# Swaps in a minibinder against cytochrome c oxidase assembly factor 6

The target is cytochrome c oxidase assembly factor 6 from Chloropicon, possibly a single domain of it.

Target sequence: MTVEEVKQFARRKGRRACHDARDAFYKCLEDSGVPDWRRGDAVPRSCAKSRKAYESECPASWVVHFDQTYAHNKAVAQFLQEKVQQGGRRTS

Starting binder: SQENIDFVMEQIGLGEDDPLIKELKDDADNPLEFELFLLIEAVAFGKVSEKILKILEQLIEEMKGNPEVSEEILMAAKDLRKIAKKMLQ

The two are predicted to dock like this:
């Protein structure tokens, strides 16, 4: 990674482009029914294009960090939901 | 800090009235982002020294746990540190 790439990605426009592409990929995971996806898992075929865009708009190190944070936040949210569950389970 | 900002600006040879400095201020959401943008320019100008690296490391520590600093800005600072360390080797 070059200093010119750091300059480009750190400025407001570059951060926005990266965030938008990242969020589109994660939304695709949610819409495809794999919200528990982790880095290293197969990328769903329906999300291959959004994954490629995400990897192109963001530095590779940021992609690693965001993916790890995504998995961590999902695990925390699941833990908290299980702790706060009231009134039983949802009906099918 | 302002002392570190003044040193970095001296290294790149630009004053507060320079169009580049004004642009960096406009793009920064807080003083820590502005300091990072100055350090990026200093490294781009080839002004990498042990003191510049020390200033960058101090900035990274100030960014940690600061709610005004986004994770990507912190990651950009860490990426710049990696580049600066390689240039000093």
């Amino acid at each position: 990674m070059t200093v010119e790439e750091v300059k480009q990605f750190a400025r407001r426009k570059g951060r926005r482009a990266c965030h938008d592409a990242r969020d589109a990929f994660y939304k695709c995971l949610e819409d495809s029914g794999v919200p528990d996806w982790r880095r290293g898992d197969a990328v769903p075929r329906s999300c291959a294009k959004s994954r490629k865009a995400y990897e192109s708009e963001c530095p590779a190190s940021w992609v690693v960090h965001f993916d790890q944070t995504y998995a961590h936040n999902k695990a925390v949210a699941q833990f908290l939901q299980e702790k706060v569950q009231q009134g039983g389970r949802r009906t099918s | 800090s302002q002392e570190n900002i003044d040193f970095v600006m001296e290294q790149i040879g630009l004053g507060e009235d320079d169009p580049l400095i004004k642009e960096l201020k406009d793009d920064a959401d807080n003083p820590l982002e502005f300091e990072l943008f100055l350090l990026i320019e200093a490294v781009a100008f080839g002004k990498v020294s042990e003191k510049i690296l020390k200033i960058l490391e101090q900035l990274i520590e100030e960014m940690k746990g600061n709610p005004e600093v986004s994770e990507e800005i912190l990651m950009a600072a860490k990426d710049l540190r990696k580049i600066a360390k390689k240039m000093l080797q």

All structures and binding outcomes here are computed predictions, and none has been measured.

## F37K

With F37K, predicted binding stays level. In binder helix 3, F37 rests against target A10 and R11. Lysine instead hydrogen-bonds to the A10 backbone but brings positive charge near target R15, and binder D27 loses its salt bridge to R11. These effects may cancel, and F37 stays.

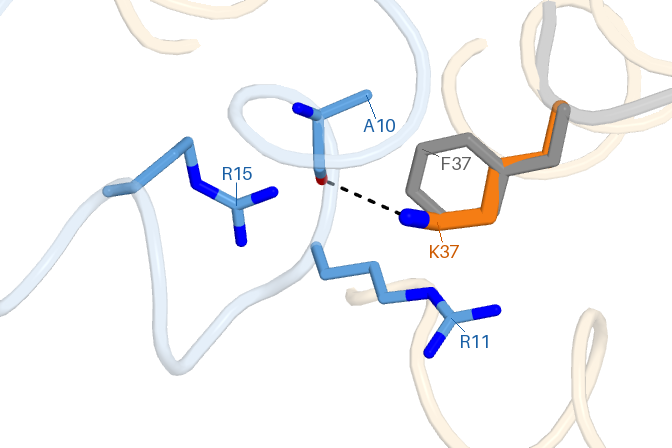
F37K beside target A10, R11 and R15, with the old side chain gray, the new one orange and target residues blue. In every panel, a dashed line is a polar contact in that particular model; the description keeps to bonds found in a majority of the models.

## E71A

Once E71A is introduced, the binder is predicted to bind more tightly. The glutamate in helix 5 only grazes target H65 and T69, whereas alanine sits against H65. Shedding a long, charged side chain with no firm partner may allow a closer fit. This design becomes the parent sequence.

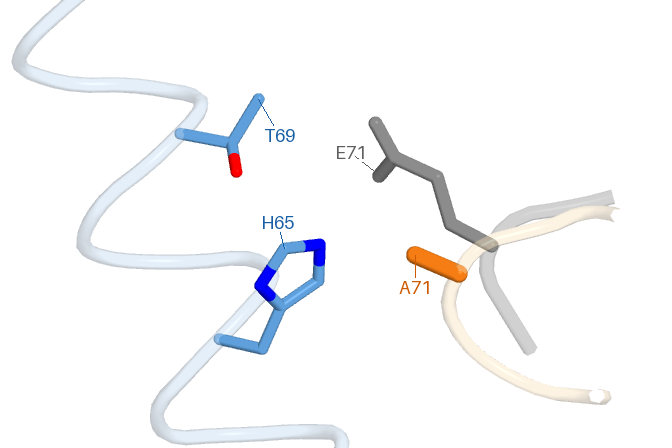
E71A with target H65 and T69.

## E23W

Against the parent sequence, E23W is predicted to underperform badly. E23, in helix 2, forms a salt bridge with target R11, which tryptophan cannot do. The variant yields no reliable bound structure, so blaming the lost charge pair is an inference. E23 is kept.

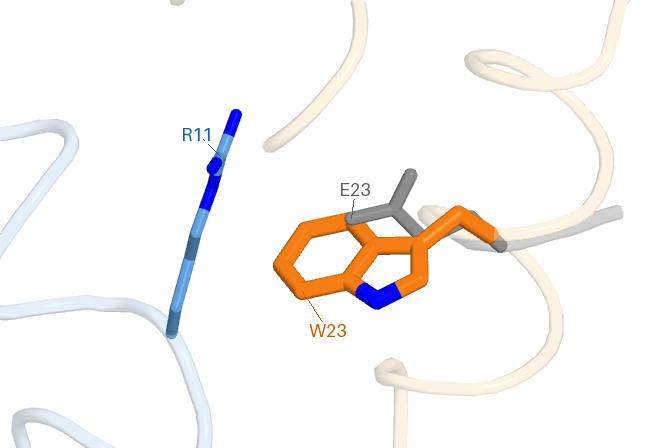
E23W with target R11.

## A76H/D79E

Predicted binding drops sharply with A76H/D79E. In helix 5, A76 lightly touches target V6, A10 and W62, while D79 lies against target M1. Both swaps add bulk and could crowd this patch, but the variant cannot be placed with confidence and neither swap can be singled out. Both are discarded.

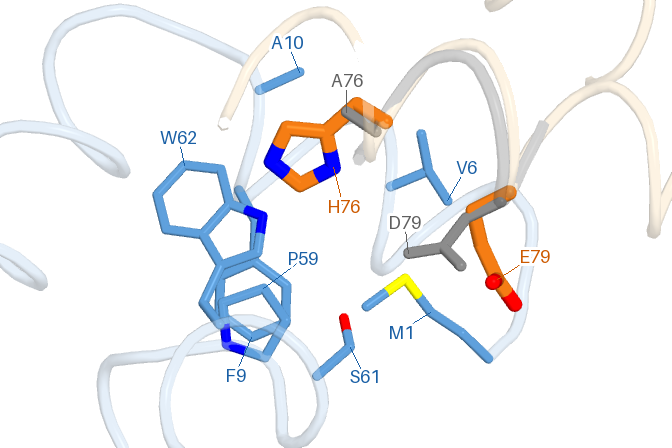
A76H/D79E amid target M1, V6, A10 and W62.

## A71Y/D79N

A71Y/D79N makes a weaker binder in the prediction. Tyrosine keeps the contact with target H65 and adds W62, while asparagine, like aspartate, meets target M1. Binder M75 loses both W62 and H65, so the ring may be displacing a neighbor, though the lost charge at 79 could also matter. The parent sequence stands.

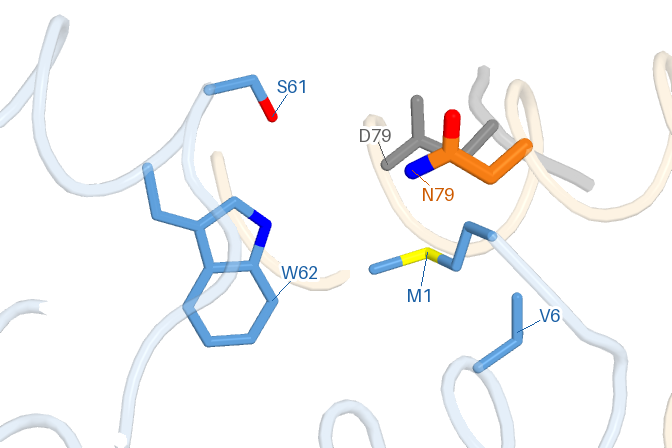
D79N, one of the two swaps, with target M1, V6, S61 and W62.

## D26Q

D26Q matches the parent sequence in predicted binding. D26, in helix 2, has a backbone hydrogen bond with target R12, which glutamine only brushes. That bond appears dispensable, but the swap offers no advantage and is not kept.

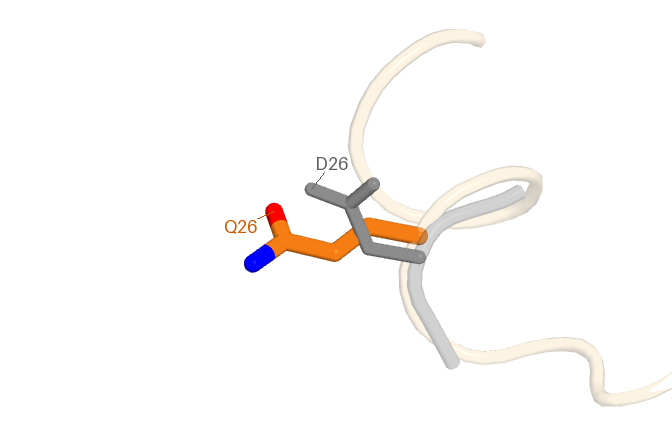
D26Q, with no target residue near enough to be drawn.

## A44Y

Given A44Y, computed binding holds steady. Alanine in helix 3 touches target V3, and tyrosine extends to E4 and K7 as well. Binder L24 also gains contact with target R11, and binder E41 with K7. The site evidently has room for a ring, yet the extra contacts bring no clear benefit. A44 stays.

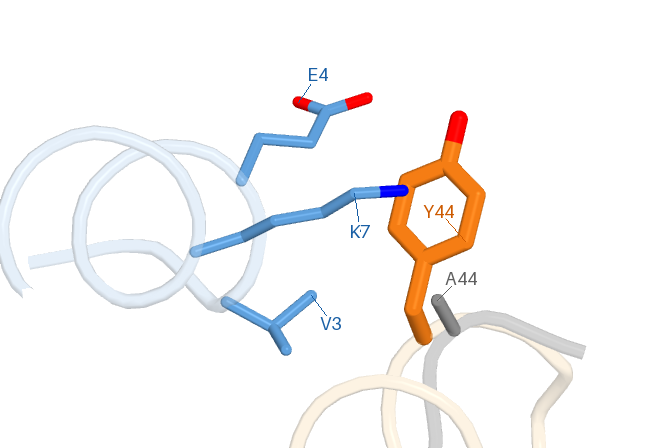
A44Y with target V3, E4 and K7.

## D79N

With D79N alone, the binder is predicted to become much weaker. Both side chains lie against target M1, so the contacts do not explain the loss. Asparagine has nearly the same shape as aspartate, which suggests that the negative charge or hydrogen-bonding pattern matters. This swap could also account for the A71Y/D79N result. D79 is retained.

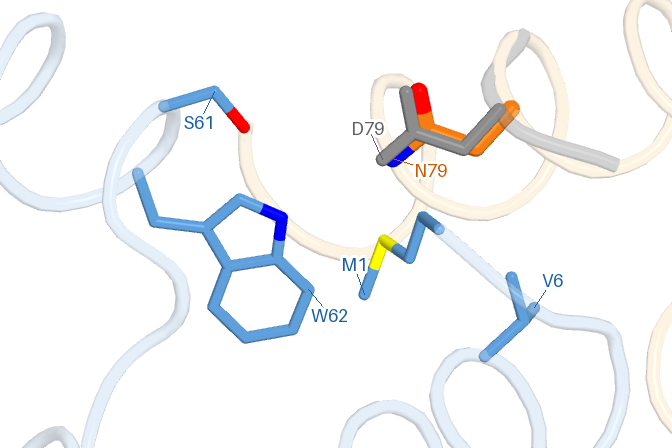
D79N with target M1, V6, S61 and W62.

## E72F/A76W

E72F/A76W falls far short of the parent sequence in predicted binding. E72, in helix 5, hydrogen-bonds to target H19 and leans on W62 and F66, while A76 skims target V6, A10 and W62. No dependable complex emerges. Two large rings a turn apart may overfill the site, or the lost hydrogen bond may be responsible. Neither swap is kept.

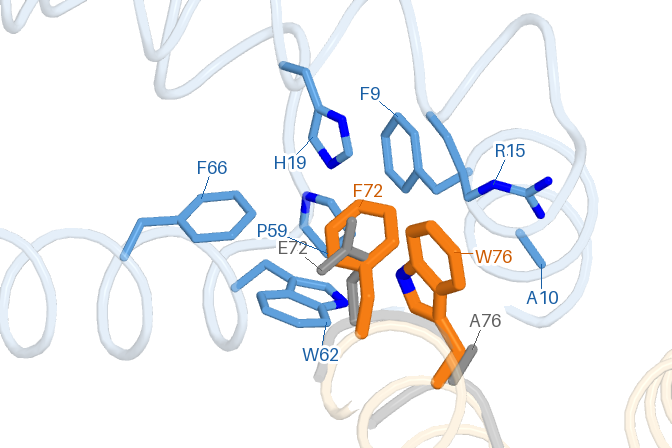
E72F/A76W with target A10, H19, W62 and F66.

## L36F

Predicted binding rises with L36F. Leucine in helix 3 has no consistent target contact, and phenylalanine only just reaches target V6 and A10. Elsewhere, binder I73 gains target A10 and binder M75 gains target S61, while D79 eases away from M1. The benefit may be indirect, with the ring adjusting how helix 5 sits. The parent sequence now carries L36F/E71A.

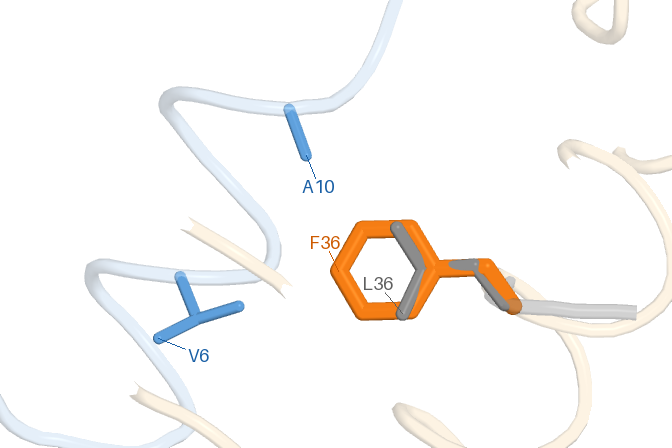
L36F with target V6 and A10.

## D79M

Once D79M is introduced, the modelled binder is weaker. Aspartate now only grazes target M1, V6 and S61, whereas methionine settles against M1 and V6. As with asparagine, removing the acid is costly, here despite added nonpolar contact. Attraction to the target's nearby amino terminus is one possible reason. D79 stays.

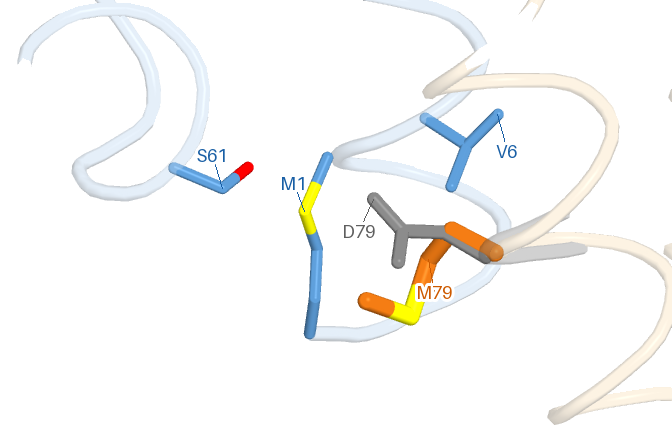
D79M with target M1, V6 and S61.

## D29P/A76L

D29P/A76L is predicted to outperform the parent sequence. Leucine turns the faint contacts of A76 into packing against target M1, V6, F9, A10 and W62, a largely nonpolar pocket, and binder D79 regains M1. Proline in the binder loop gives up the salt bridges from D29 to target R12 and R15. Binder E33 and I73 also lose R15, and binder D27 loses its hydrogen bond to the R12 backbone.

Filling the pocket plausibly outweighs these losses, but proline may also stiffen the loop, and neither swap is tested alone. Both join the parent sequence.

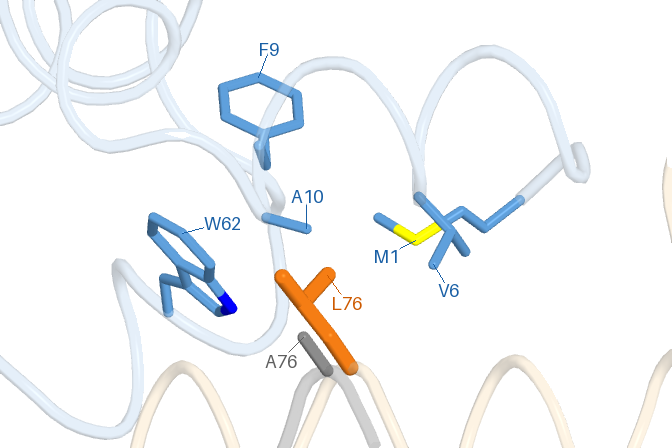
A76L, one of the two swaps, among target M1, V6, F9, A10 and W62.

## A44I/A71T

With A44I/A71T, predicted binding is about unchanged. Isoleucine keeps target V3 and adds K7, and threonine touches target H65 as alanine does. Binder D26 and D27 pick up contacts with target R12. As with A44Y, a larger residue at 44 comes with no net gain, and the pair is set aside.

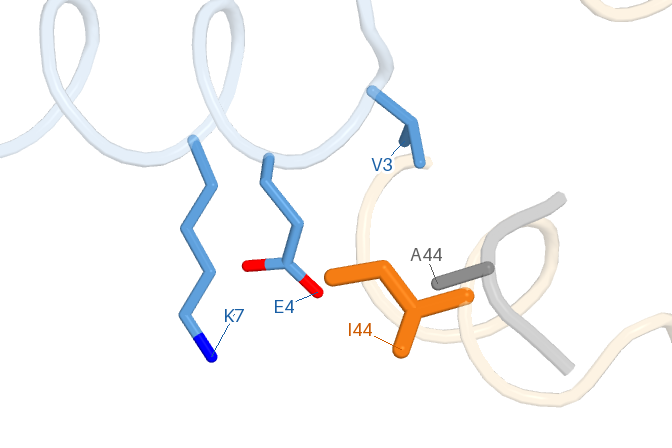
A44I, one of the two swaps, with target V3, E4 and K7.

## E23Y/E72W

E23Y/E72W yields a far weaker binder in the prediction. Tyrosine barely reaches target R11, losing that salt bridge. Tryptophan spreads across target F9, R15, C18, P59, W62 and F66 and hydrogen-bonds to the F9 backbone. It lacks the H19 hydrogen bond and the R15 salt bridge that E72 makes in the parent sequence.

Binder E33 and I73 regain R15, but binder D27 loses its bridge to R11, F37 leaves R11, and A71 shifts from target H65 to W62. Broad aromatic contact seems a poor trade for the two acids, although their shares cannot be separated. Both glutamates stay.

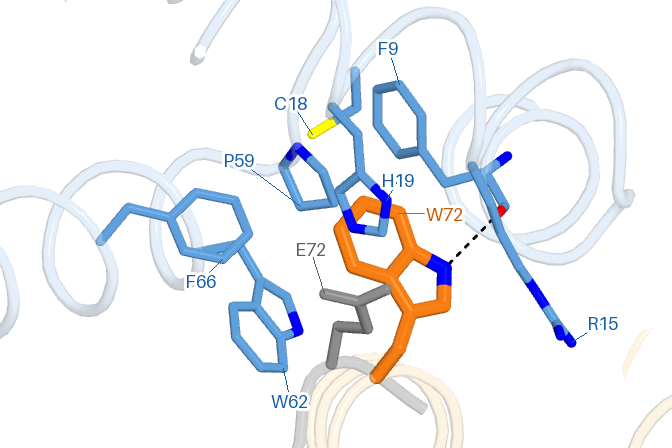
E72W, one of the two swaps, with target F9, R15, H19, W62 and F66.

## E72K

Compared with the parent sequence, E72K is predicted to do much worse. It reverses the charge of a residue that pairs with target R15 and hydrogen-bonds to H19, and no trustworthy binding mode is found. Repulsion from R15 is likely, and every replacement tried here removes the acid and appears in a much poorer design. E72 is kept.

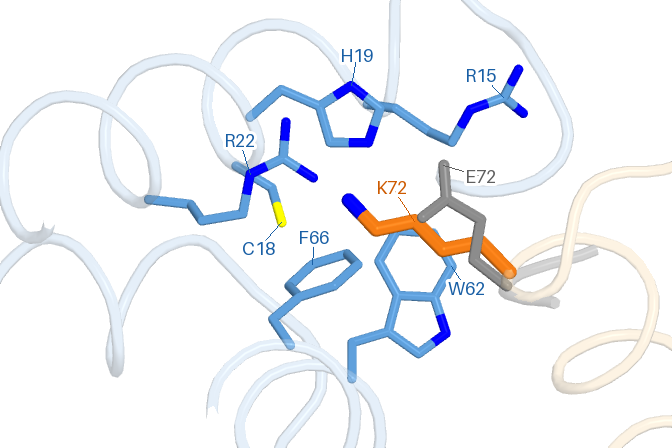
E72K overlaid on the earlier design's pose, with target R15, H19, W62 and F66.

## L76Y

Computed binding falls steeply with L76Y. Tyrosine keeps target M1, F9, A10 and W62 but trades V6 for P59. Binder A71 and M75 both lose target H65, although binder L24 gains target R11 and binder D27 gains R12. The ring may be too large and pry helix 5 away, consistent with the poor designs containing histidine or tryptophan here. L76 stays.

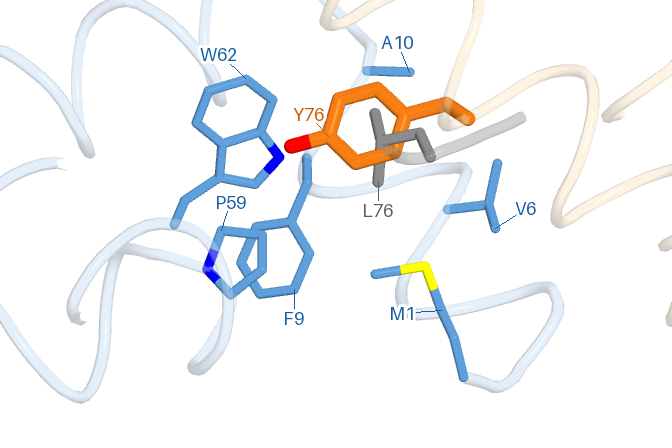
L76Y with target M1, V6, F9, A10, P59 and W62.

## E23P

Once E23P is introduced, the binder is expected to be weaker. Proline makes only glancing contact with target R11 and may also disturb helix 2. Like tryptophan and tyrosine, it cannot form the salt bridge, which points to that charge pair as the common loss. The swap is dropped.

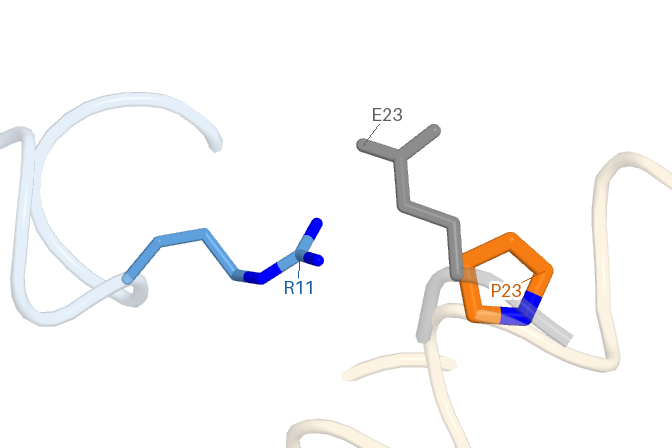
E23P with target R11.

## I40W

I40W trails the parent sequence by a wide predicted margin. I40, in helix 3, nestles against target V6 and K7. With tryptophan the binder's placement becomes uncertain, perhaps because the ring cannot fit between the helices. I40 is retained.

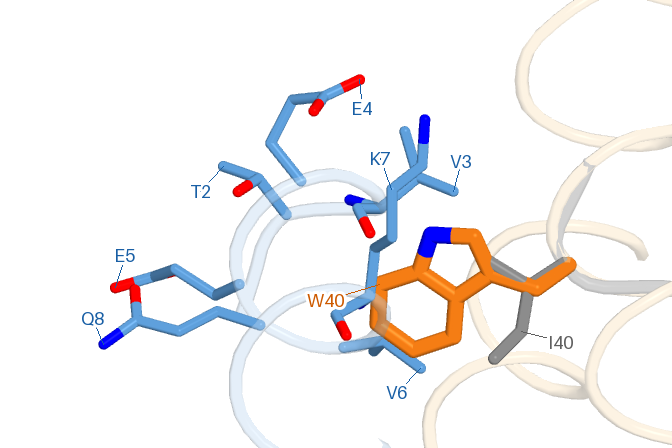
I40W overlaid on the earlier design's pose, with target V3, V6 and K7.

## The resulting binder

The best design carries D29P/L36F/E71A/A76L. It is predicted to bind far better than the starting binder, and its interface is modelled with confidence.

Final sequence: SQENIDFVMEQIGLGEDDPLIKELKDDAPNPLEFEFFLLIEAVAFGKVSEKILKILEQLIEEMKGNPEVSAEILMLAKDLRKIAKKMLQ

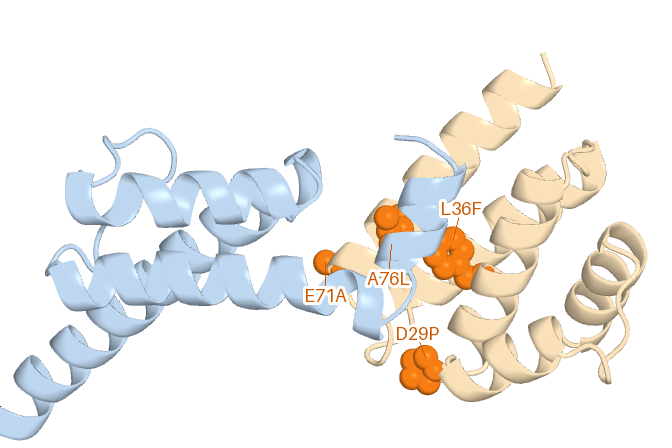
The whole final complex, with the target pale blue, the binder pale orange and side chains that differ from the start as orange spheres.

## What the predictions favor for this target

The predictions favor a snug nonpolar center flanked by acids. On the binder, a medium aliphatic residue suits position 76, where leucine fills the pocket of target M1, V6, F9, A10 and W62, though it arrives together with P29. Isoleucine suits position 40, against target V6 and K7. Phenylalanine is favored over leucine at 36, and alanine over glutamate at 71, beside target H65. Binder I73, M75, V43 and I83 add nonpolar contacts but are never varied.

The favored binder acids are E23, facing target R11, E72, facing target R15 and H19, and D79, near target M1. Binder D27 and E41 form further, untested salt bridges to target R11 and K7. Positions 26, 37 and 44 tolerate the swaps tried, and the salt bridges of D29 can be given up alongside A76L.

The predictions argue against large rings at 40 and 76, and against neutralizing or reversing the acids at 23, 72 and 79. Touching more of the target does not by itself improve predicted binding, especially when it costs a charge pair or dislodges a neighbor.